Changes to a nanobody against a Bacillales phage protein

The target is a phage protein from Bacillales, or possibly one domain of it: MKTEFTYKLSPEAKWAHDVKGNAAPVYVKIALNVTEEYATTKYGIAHNILIPFVAEQTLTDESHIQPISLEEYIAETNNE

The starting nanobody, numbered sequentially along its chain, is: EVQLVESGGGLVQAGGSLRLSCAASGSVSGVLSTGWYRQAPGKQRVVVASILKGLPPRYSNSVKGRFTISRDNAKNTVYLQMNSLKPEDTAVYYCWLSLTPFERYWGQGTQVTVSS

Predicted structure:
């Protein structure tokens, strides 16, 4: 099944800027095809294990990466 | 299984340009991330350019504005355009391709040498 892991990169990561040029957060979604059992039993563990991967792939320090719920991701990205 | 082959490296004078290519073959289906590392003698490997699905390309500060990563999905090929090269850019450059966070492939590397 398709399972989505979502993250917030804090403004200190300097990935994005708002219309006034101030640093703004960026939101990342990683979708994986996993078994239903994995999605229900290992989601929380996988959510944290993927932080180093997100850090490496975004050139962002792990301290600036926060795992967030899919609901929070959708709420923060819905206006775009 | 995925195989990657880097090409385009060589010897170039400072201020010059090179374009690296990374051709992917095999069972390529869905790419989560791709990019370029470099490793200079006696140094740790560092990412210089990266594309994570859903985000624009990201560059290390040392190459931002000089290097451009691009991808041709039809050819399963990733490029690194390197302009305004400096001696400190001398390294072996490796491309990578990840289908998942746990399934990453690298090529053999291509040497880039920038002389002053």
């Amino acid at each position: 099944m398709k399972t989505e892991f979502t993250y917030k990169l804090s403004p200190e990561a300097k990935w994005a800027h708002d219309v006034k040029g101030n640093a703004a957060p960026v939101y990342v979604k990683i979708a994986l095809n996993v078994t239903e059992e994995y999605a229900t039993t290992k989601y929380g563990i996988a959510h944290n294990i993927l932080i180093p991967f997100v850090a490496e792939q975004t050139l962002t320090d792990e301290s600036h990466i926060q795992p967030i719920s899919l609901e929070e991701y959708i709420a923060e990205t819905n206006n775009e | 299984e995925v195989q990657l082959v880097e090409s385009g490296g060589g010897l170039v004078q400072a201020g010059g340009s090179l374009r690296l290519s990374c051709a992917a073959s095999g069972s390529v289906s869905g790419v989560l991330s791709t990019g370029w590392y470099r490793q200079a003698p006696g140094k740790q490997r560092v990412v210089v350019a990266s594309i994570l699905k859903g985000l624009p390309p990201r560059y290390s500060n040392s190459v931002k504005g000089r290097f451009t990563i691009s991808r041709d999905n039809a050819k399963n090929t990733v490029y690194l355009q390197m302009n305004s090269l400096k001696p400190e850019d001398t390294a072996v450059y490796y491309c990578w391709l990840s289908l998942t966070p746990f399934e990453r492939y690298w090529g053999q590397g291509t040497q880039v040498t920038v002389s002053s």

All structures and binding outcomes here are computed predictions, and none has been measured in an experiment.

The first variant is S50L, in the binder's CDR2, where the serine hydrogen bonds to the backbone of target Q57. Predicted binding is essentially unchanged, so the starting design remains the running best. Leucine packs against Q57 and binder R104 gains contact with target F53, but the serine's bond disappears, as does one from binder W96 to Q57. The added packing and lost polar contacts may roughly cancel.

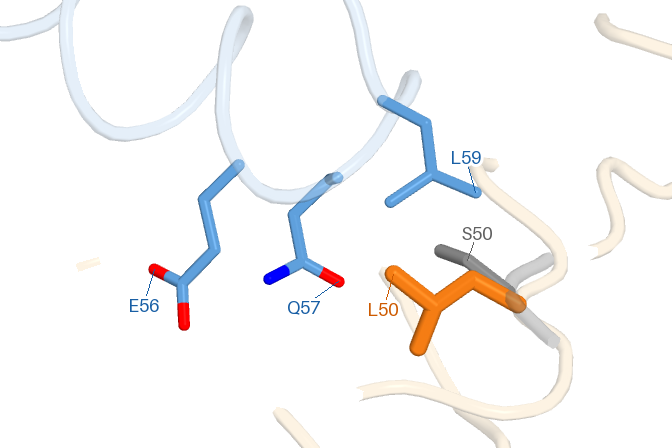
S50L is shown with target E56, Q57 and L59, with the old side chain in gray, the new one in orange and target residues in blue. Dashes in these pictures mark polar contacts in a single prediction; a bond that most other predictions lack is treated as absent in the text.

S33T alters a CDR1 serine that both hydrogen bonds to target Q57 and lies against it. The change is predicted to weaken binding and is dropped. The variant has no reliable modelled pose, so its contacts cannot be read. Threonine keeps a hydroxyl but adds a methyl group, for which there may be too little room.

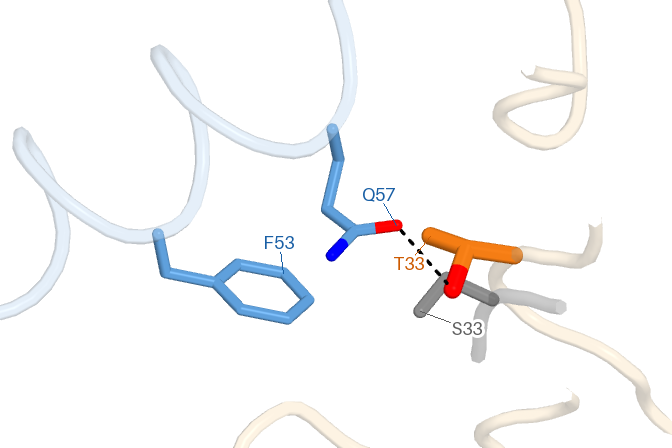
S33T is shown with target F53 and Q57.

In CDR3, W96Y replaces a tryptophan that also packs against target Q57 and hydrogen bonds to it. This is predicted to stabilize the complex, and the variant becomes the running best. Tyrosine preserves both interactions, while binder Y37 and S50 gain hydrogen bonds to Q57 and binder R104 meets target F53. The smaller ring probably lets neighboring polar groups gather around the glutamine, whose amide can both donate and accept hydrogen bonds.

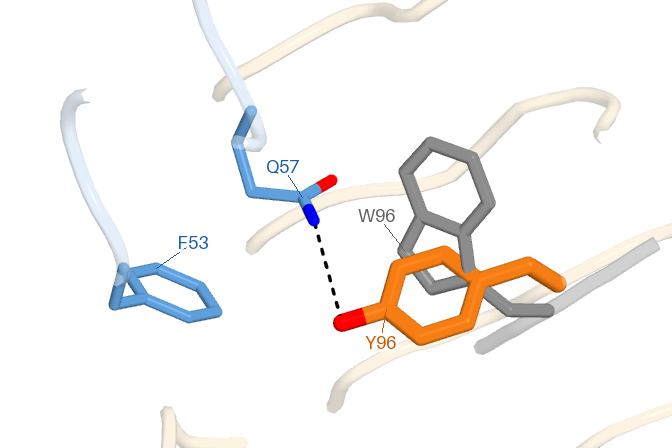
W96Y is shown with target F53 and Q57.

With Y96 in place, S33N returns to the binder serine that touches and bonds to target Q57. The result is a large predicted loss, and serine stays. Again, no dependable pose emerges. Asparagine and threonine can both form hydrogen bonds, but both are larger than serine, which suggests that size matters here as well as polarity.

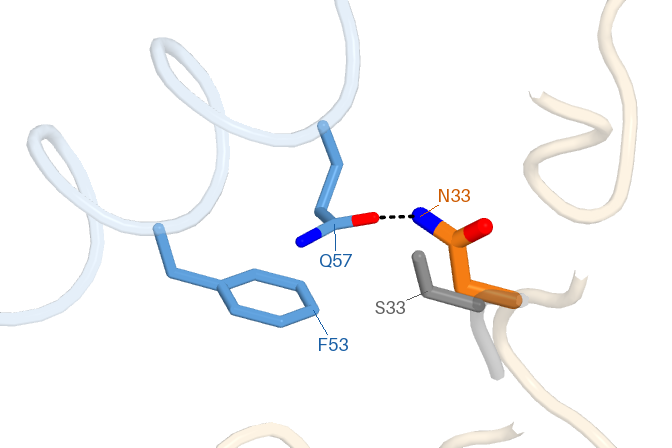
S33N is shown with target F53 and Q57.

L52F changes a CDR2 leucine that rests against target Q57. The variant is predicted to bind much more tightly and takes over as the running best, carrying W96Y+L52F. Phenylalanine keeps the Q57 contact and extends to target V28 and T58, so its broad ring probably covers surface that leucine leaves open. Nearby, binder R58 gains a bond to the backbone of target L59, and S50 loses the bond to Q57 that it had just acquired. Binder F102 also replaces P101 in touching target L32.

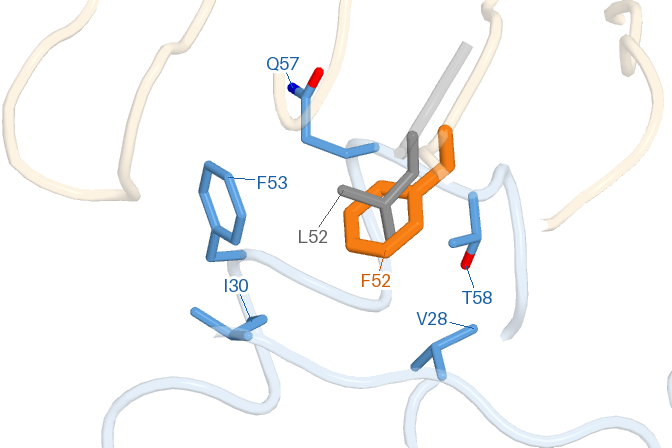
L52F is shown with target V28, I30, F53, Q57 and T58.

F102L acts on a CDR3 phenylalanine lying against target L32 and L50. It is computed to be about neutral and is not carried forward. Leucine holds only the contact with target L32, which binder P101 now touches again too. An aromatic ring seems dispensable here, at least when another nonpolar side chain takes its place.

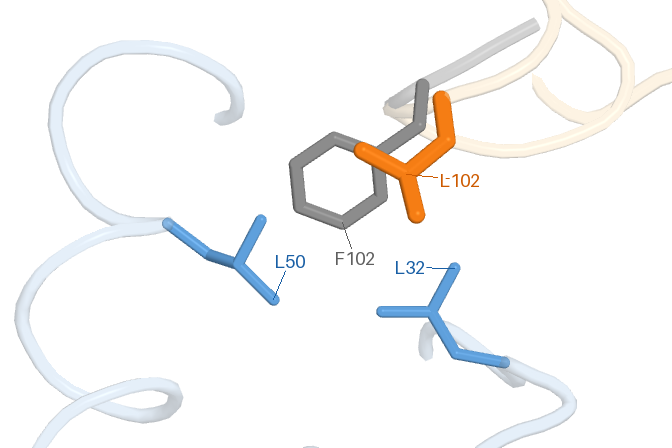
F102L is shown with target L32 and L50.

The binder's R58, in CDR2, hydrogen bonds to the backbone of target A13, T58 and L59 and packs against W15 and L59. Changing it by R58L is predicted to destabilize the complex greatly, so arginine is retained. Leucine touches target W15 and T58 but has no polar group to bond with their surroundings, a likely cause of the loss. Binder L55 also parts from target W15 and V26, and binder S33 no longer packs against Q57.

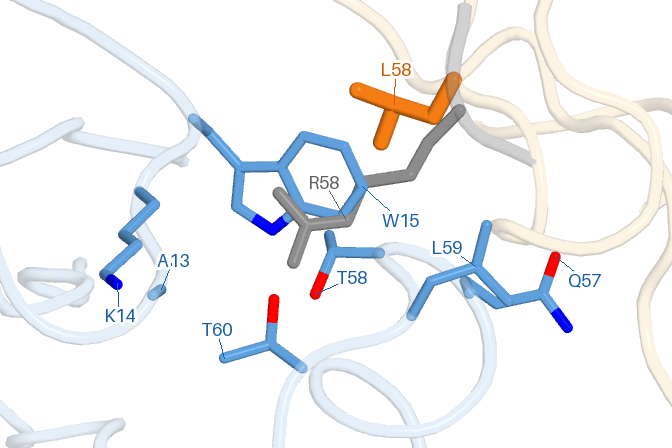
R58L is shown with target A13, K14, W15, Q57, T58, L59 and T60.

P101F replaces a CDR3 proline that sits against the hydrophobic target residues I30, L50 and F53. The change is computed to be strongly unfavorable and is set aside. Phenylalanine still meets target L50 and F53 but misses I30, and binder T100 loses contact with target L32. Proline's compact ring and restricted backbone may give the loop a shape that fits this patch.

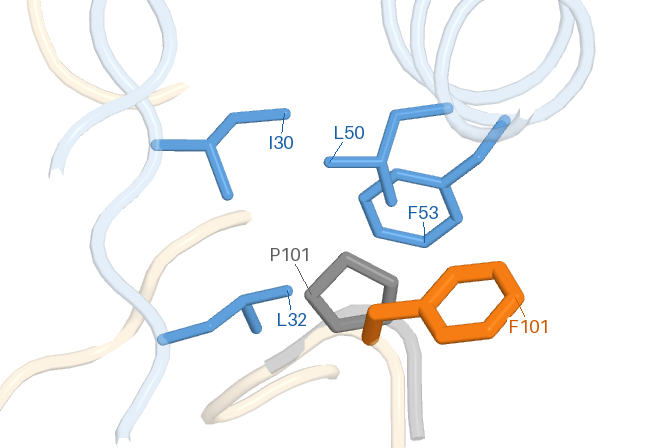
P101F is shown with target I30, L32, L50 and F53.

P101L tries an aliphatic side chain in place of the same proline, against target I30, L50 and F53. Binding is predicted to weaken sharply, and the running best stands. The pose is too uncertain to interpret. Since leucine and phenylalanine both fare poorly, nonpolar character alone appears insufficient here.

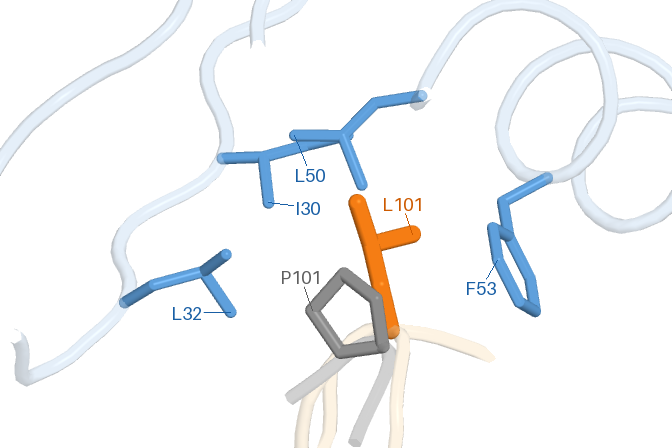
P101L is shown with target I30, L32, L50 and F53.

R58Y puts a ring and a hydroxyl in place of the binder arginine that bonds to the backbone of target A13, T58 and L59. The variant is predicted to bind far more weakly and is discarded. Tyrosine packs against target W15 and L59, as arginine does, but makes none of its backbone bonds. Binder Y37 also loses its hold on target E56, and S33 its packing against Q57. A hydroxyl on a rigid ring apparently cannot substitute for arginine's branched set of hydrogen bond donors.

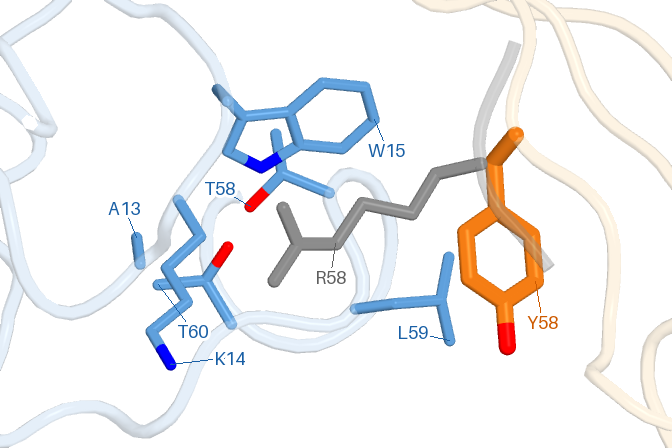
R58Y is shown with target A13, K14, W15, T58, L59 and T60.

R58M exchanges that arginine, with its backbone bonds and its packing against target W15 and L59, for a flexible, uncharged chain. This brings a predicted loss, milder than with leucine or tyrosine, and is not kept. Methionine touches target W15 and T58, and binder F52 reaches F53, but binder L55 and P56 lose contact with W15. Methionine may mimic arginine's long stem better than the others do, yet all three lack its bonds to the target backbone.

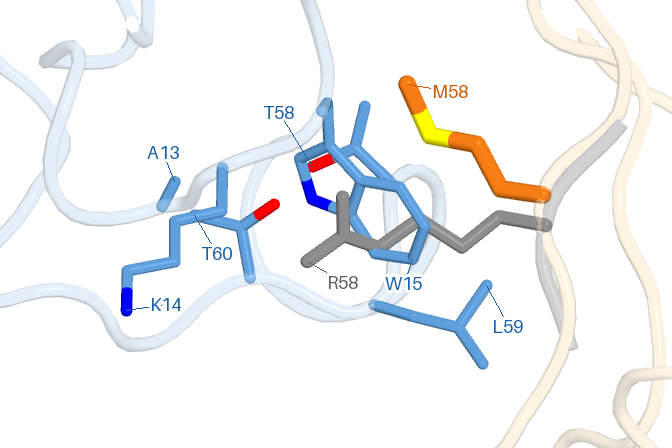
R58M is shown with target A13, K14, W15, T58, L59 and T60.

P101G removes the binder ring that contacts target I30, L50 and F53. It is predicted to destabilize the complex severely, so proline remains. No trustworthy pose is obtained. Glycine adds no bulk, so crowding cannot explain every result at this position. A need for proline's particular shape and stiffness would fit all three replacements.

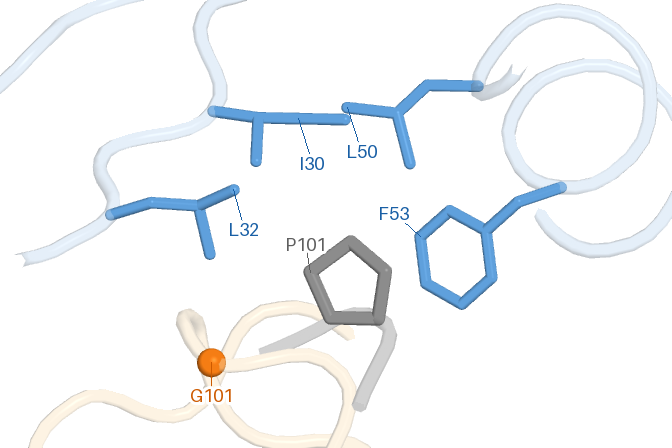
P101G, laid onto the earlier design's pose, is shown with target I30, L32, L50 and F53.

S50W places a large aromatic group where the binder's serine bonds to the backbone of target Q57. The outcome is a large predicted loss, and the change is rejected. Tryptophan keeps a bond to that backbone and packs against target Q57 and L59. However, binder L32 leaves target I30, binder S33 stops packing against Q57, and binder Y37 loses its bond to E56. The ring seems to make its own contacts at the expense of its neighbors.

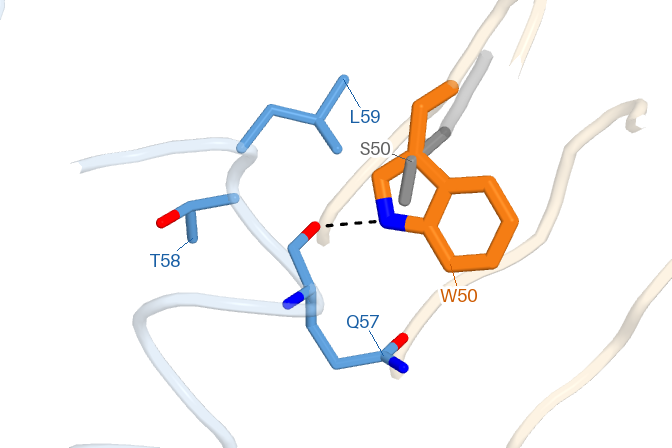
S50W is shown with target Q57, T58 and L59.

L55A shortens a CDR2 leucine that spans target W15, V26 and V28. It is computed to be unfavorable, and leucine is kept. Alanine reaches only W15. New contacts from binder P56 to target V26 and from binder F52 to target F53 apparently do not make up for the hydrophobic packing that is lost.

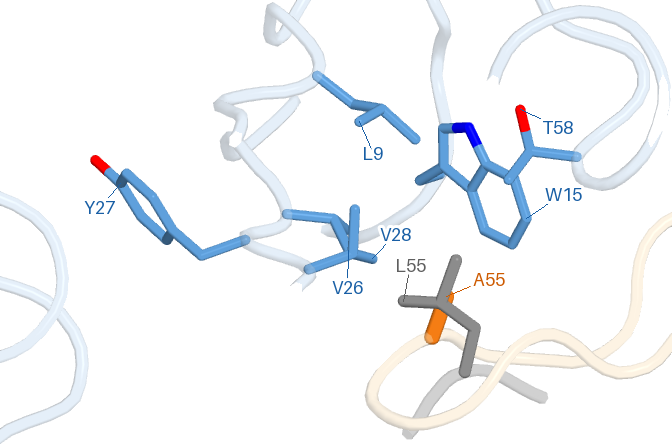
L55A is shown with target L9, W15, V26, Y27, V28 and T58.

L55G removes that side chain altogether from its place against target W15, V26 and V28. The variant is predicted to bind much more weakly and is not adopted. Glycine only grazes W15, although binder R58 gains packing against target T58. The decline from leucine through alanine to glycine suggests that this patch needs nonpolar bulk, and glycine may also loosen the loop.

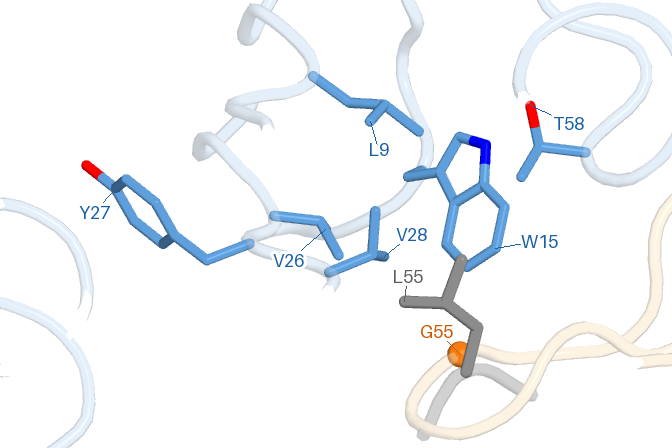
L55G is shown with target L9, W15, V26, Y27, V28 and T58.

S98L enlarges a CDR3 serine that touches target F53. The change is predicted to weaken binding substantially, leaving the running best as it is. Leucine contacts both F53 and Q57, but binder R104 loses F53 and binder R58 loses its bond to the backbone of target T58. Crowding near the target's helix is plausible, though the contacts alone do not explain so large a loss.

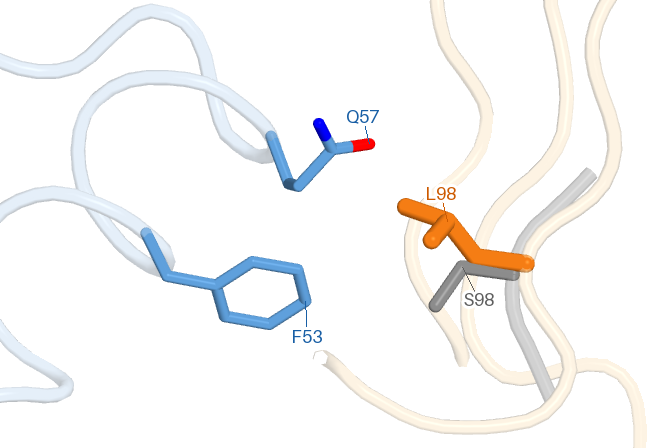
S98L is shown with target F53 and Q57.

L32W changes the binder's CDR1 leucine, which packs against target I30 and F53. It is computed to be highly unfavorable and goes no further. The pose is uncertain, so any explanation is tentative, but tryptophan may be too large for the space between these hydrophobic residues.

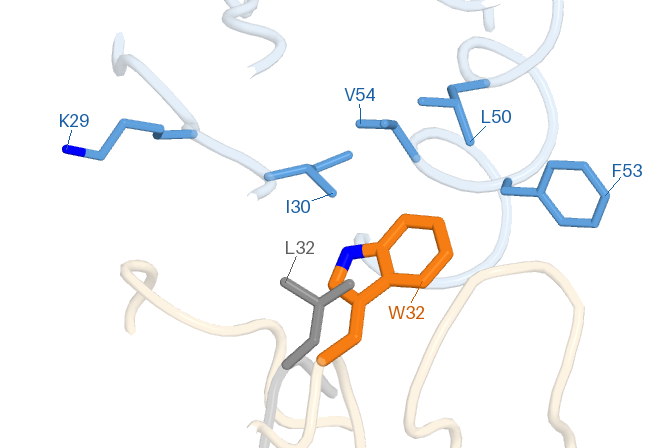
L32W is shown with target K29, I30, L50, F53 and V54.

S50L is now tried alongside W96Y+L52F, again replacing the binder serine that bonds to the backbone of target Q57. It is predicted to strengthen binding, and the variant becomes the running best. Leucine packs against target L59 as well as Q57. Binder R58 gives up its bond to the backbone of target T58 but gains bonds to the K14 backbone and to T60, while binder Y37 loses packing against E56 but keeps its bond. Y96 also stays bonded to Q57, whereas W96 did not when this change was neutral. The intervening changes probably let leucine fit at lower cost, though neither can be singled out.

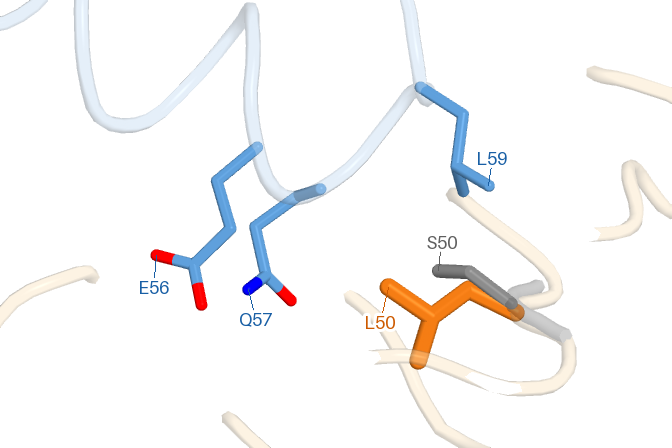
S50L is shown with target E56, Q57 and L59.

The best design overall carries S50L+L52F+W96Y. It has a confidently modelled interface and is predicted to bind much more tightly than the starting nanobody.

Its sequence is: EVQLVESGGGLVQAGGSLRLSCAASGSVSGVLSTGWYRQAPGKQRVVVALIFKGLPPRYSNSVKGRFTISRDNAKNTVYLQMNSLKPEDTAVYYCYLSLTPFERYWGQGTQVTVSS

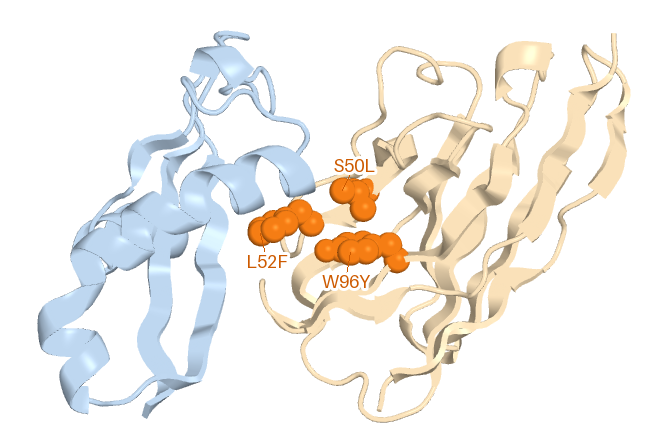
The whole final complex is shown with the target in pale blue, the binder in pale orange and the side chains that differ from the start as orange spheres.

Against this target, the predictions favor a close mix of polar and nonpolar groups around its Q57. Binder S33, Y37 and Y96 supply hydrogen bonds to this glutamine, while binder L50 and F52 pack against it and extend to target L59, V28 and T58. Position 33 does best with serine, 96 with tyrosine and 52 with phenylalanine. Leucine is favored at 50 once the other two changes are present. Beside this cluster, target E56 takes a hydrogen bond from binder Y37 and a salt bridge from R104, although neither position was varied.

Around target W15, the predictions favor arginine at binder position 58, to bond with the loop backbones, and leucine at 55, to cover W15, V26 and V28. The hydrophobic patch of target I30, L32, L50 and F53 is best met by binder L32 and P101, with either phenylalanine or leucine at 102. They disfavor enlarging binder S33 or S98, placing tryptophan at 32 or 50, shortening L55, and replacing R58 or P101. Added bulk appears useful where it reaches uncovered target surface while leaving most neighboring contacts in place.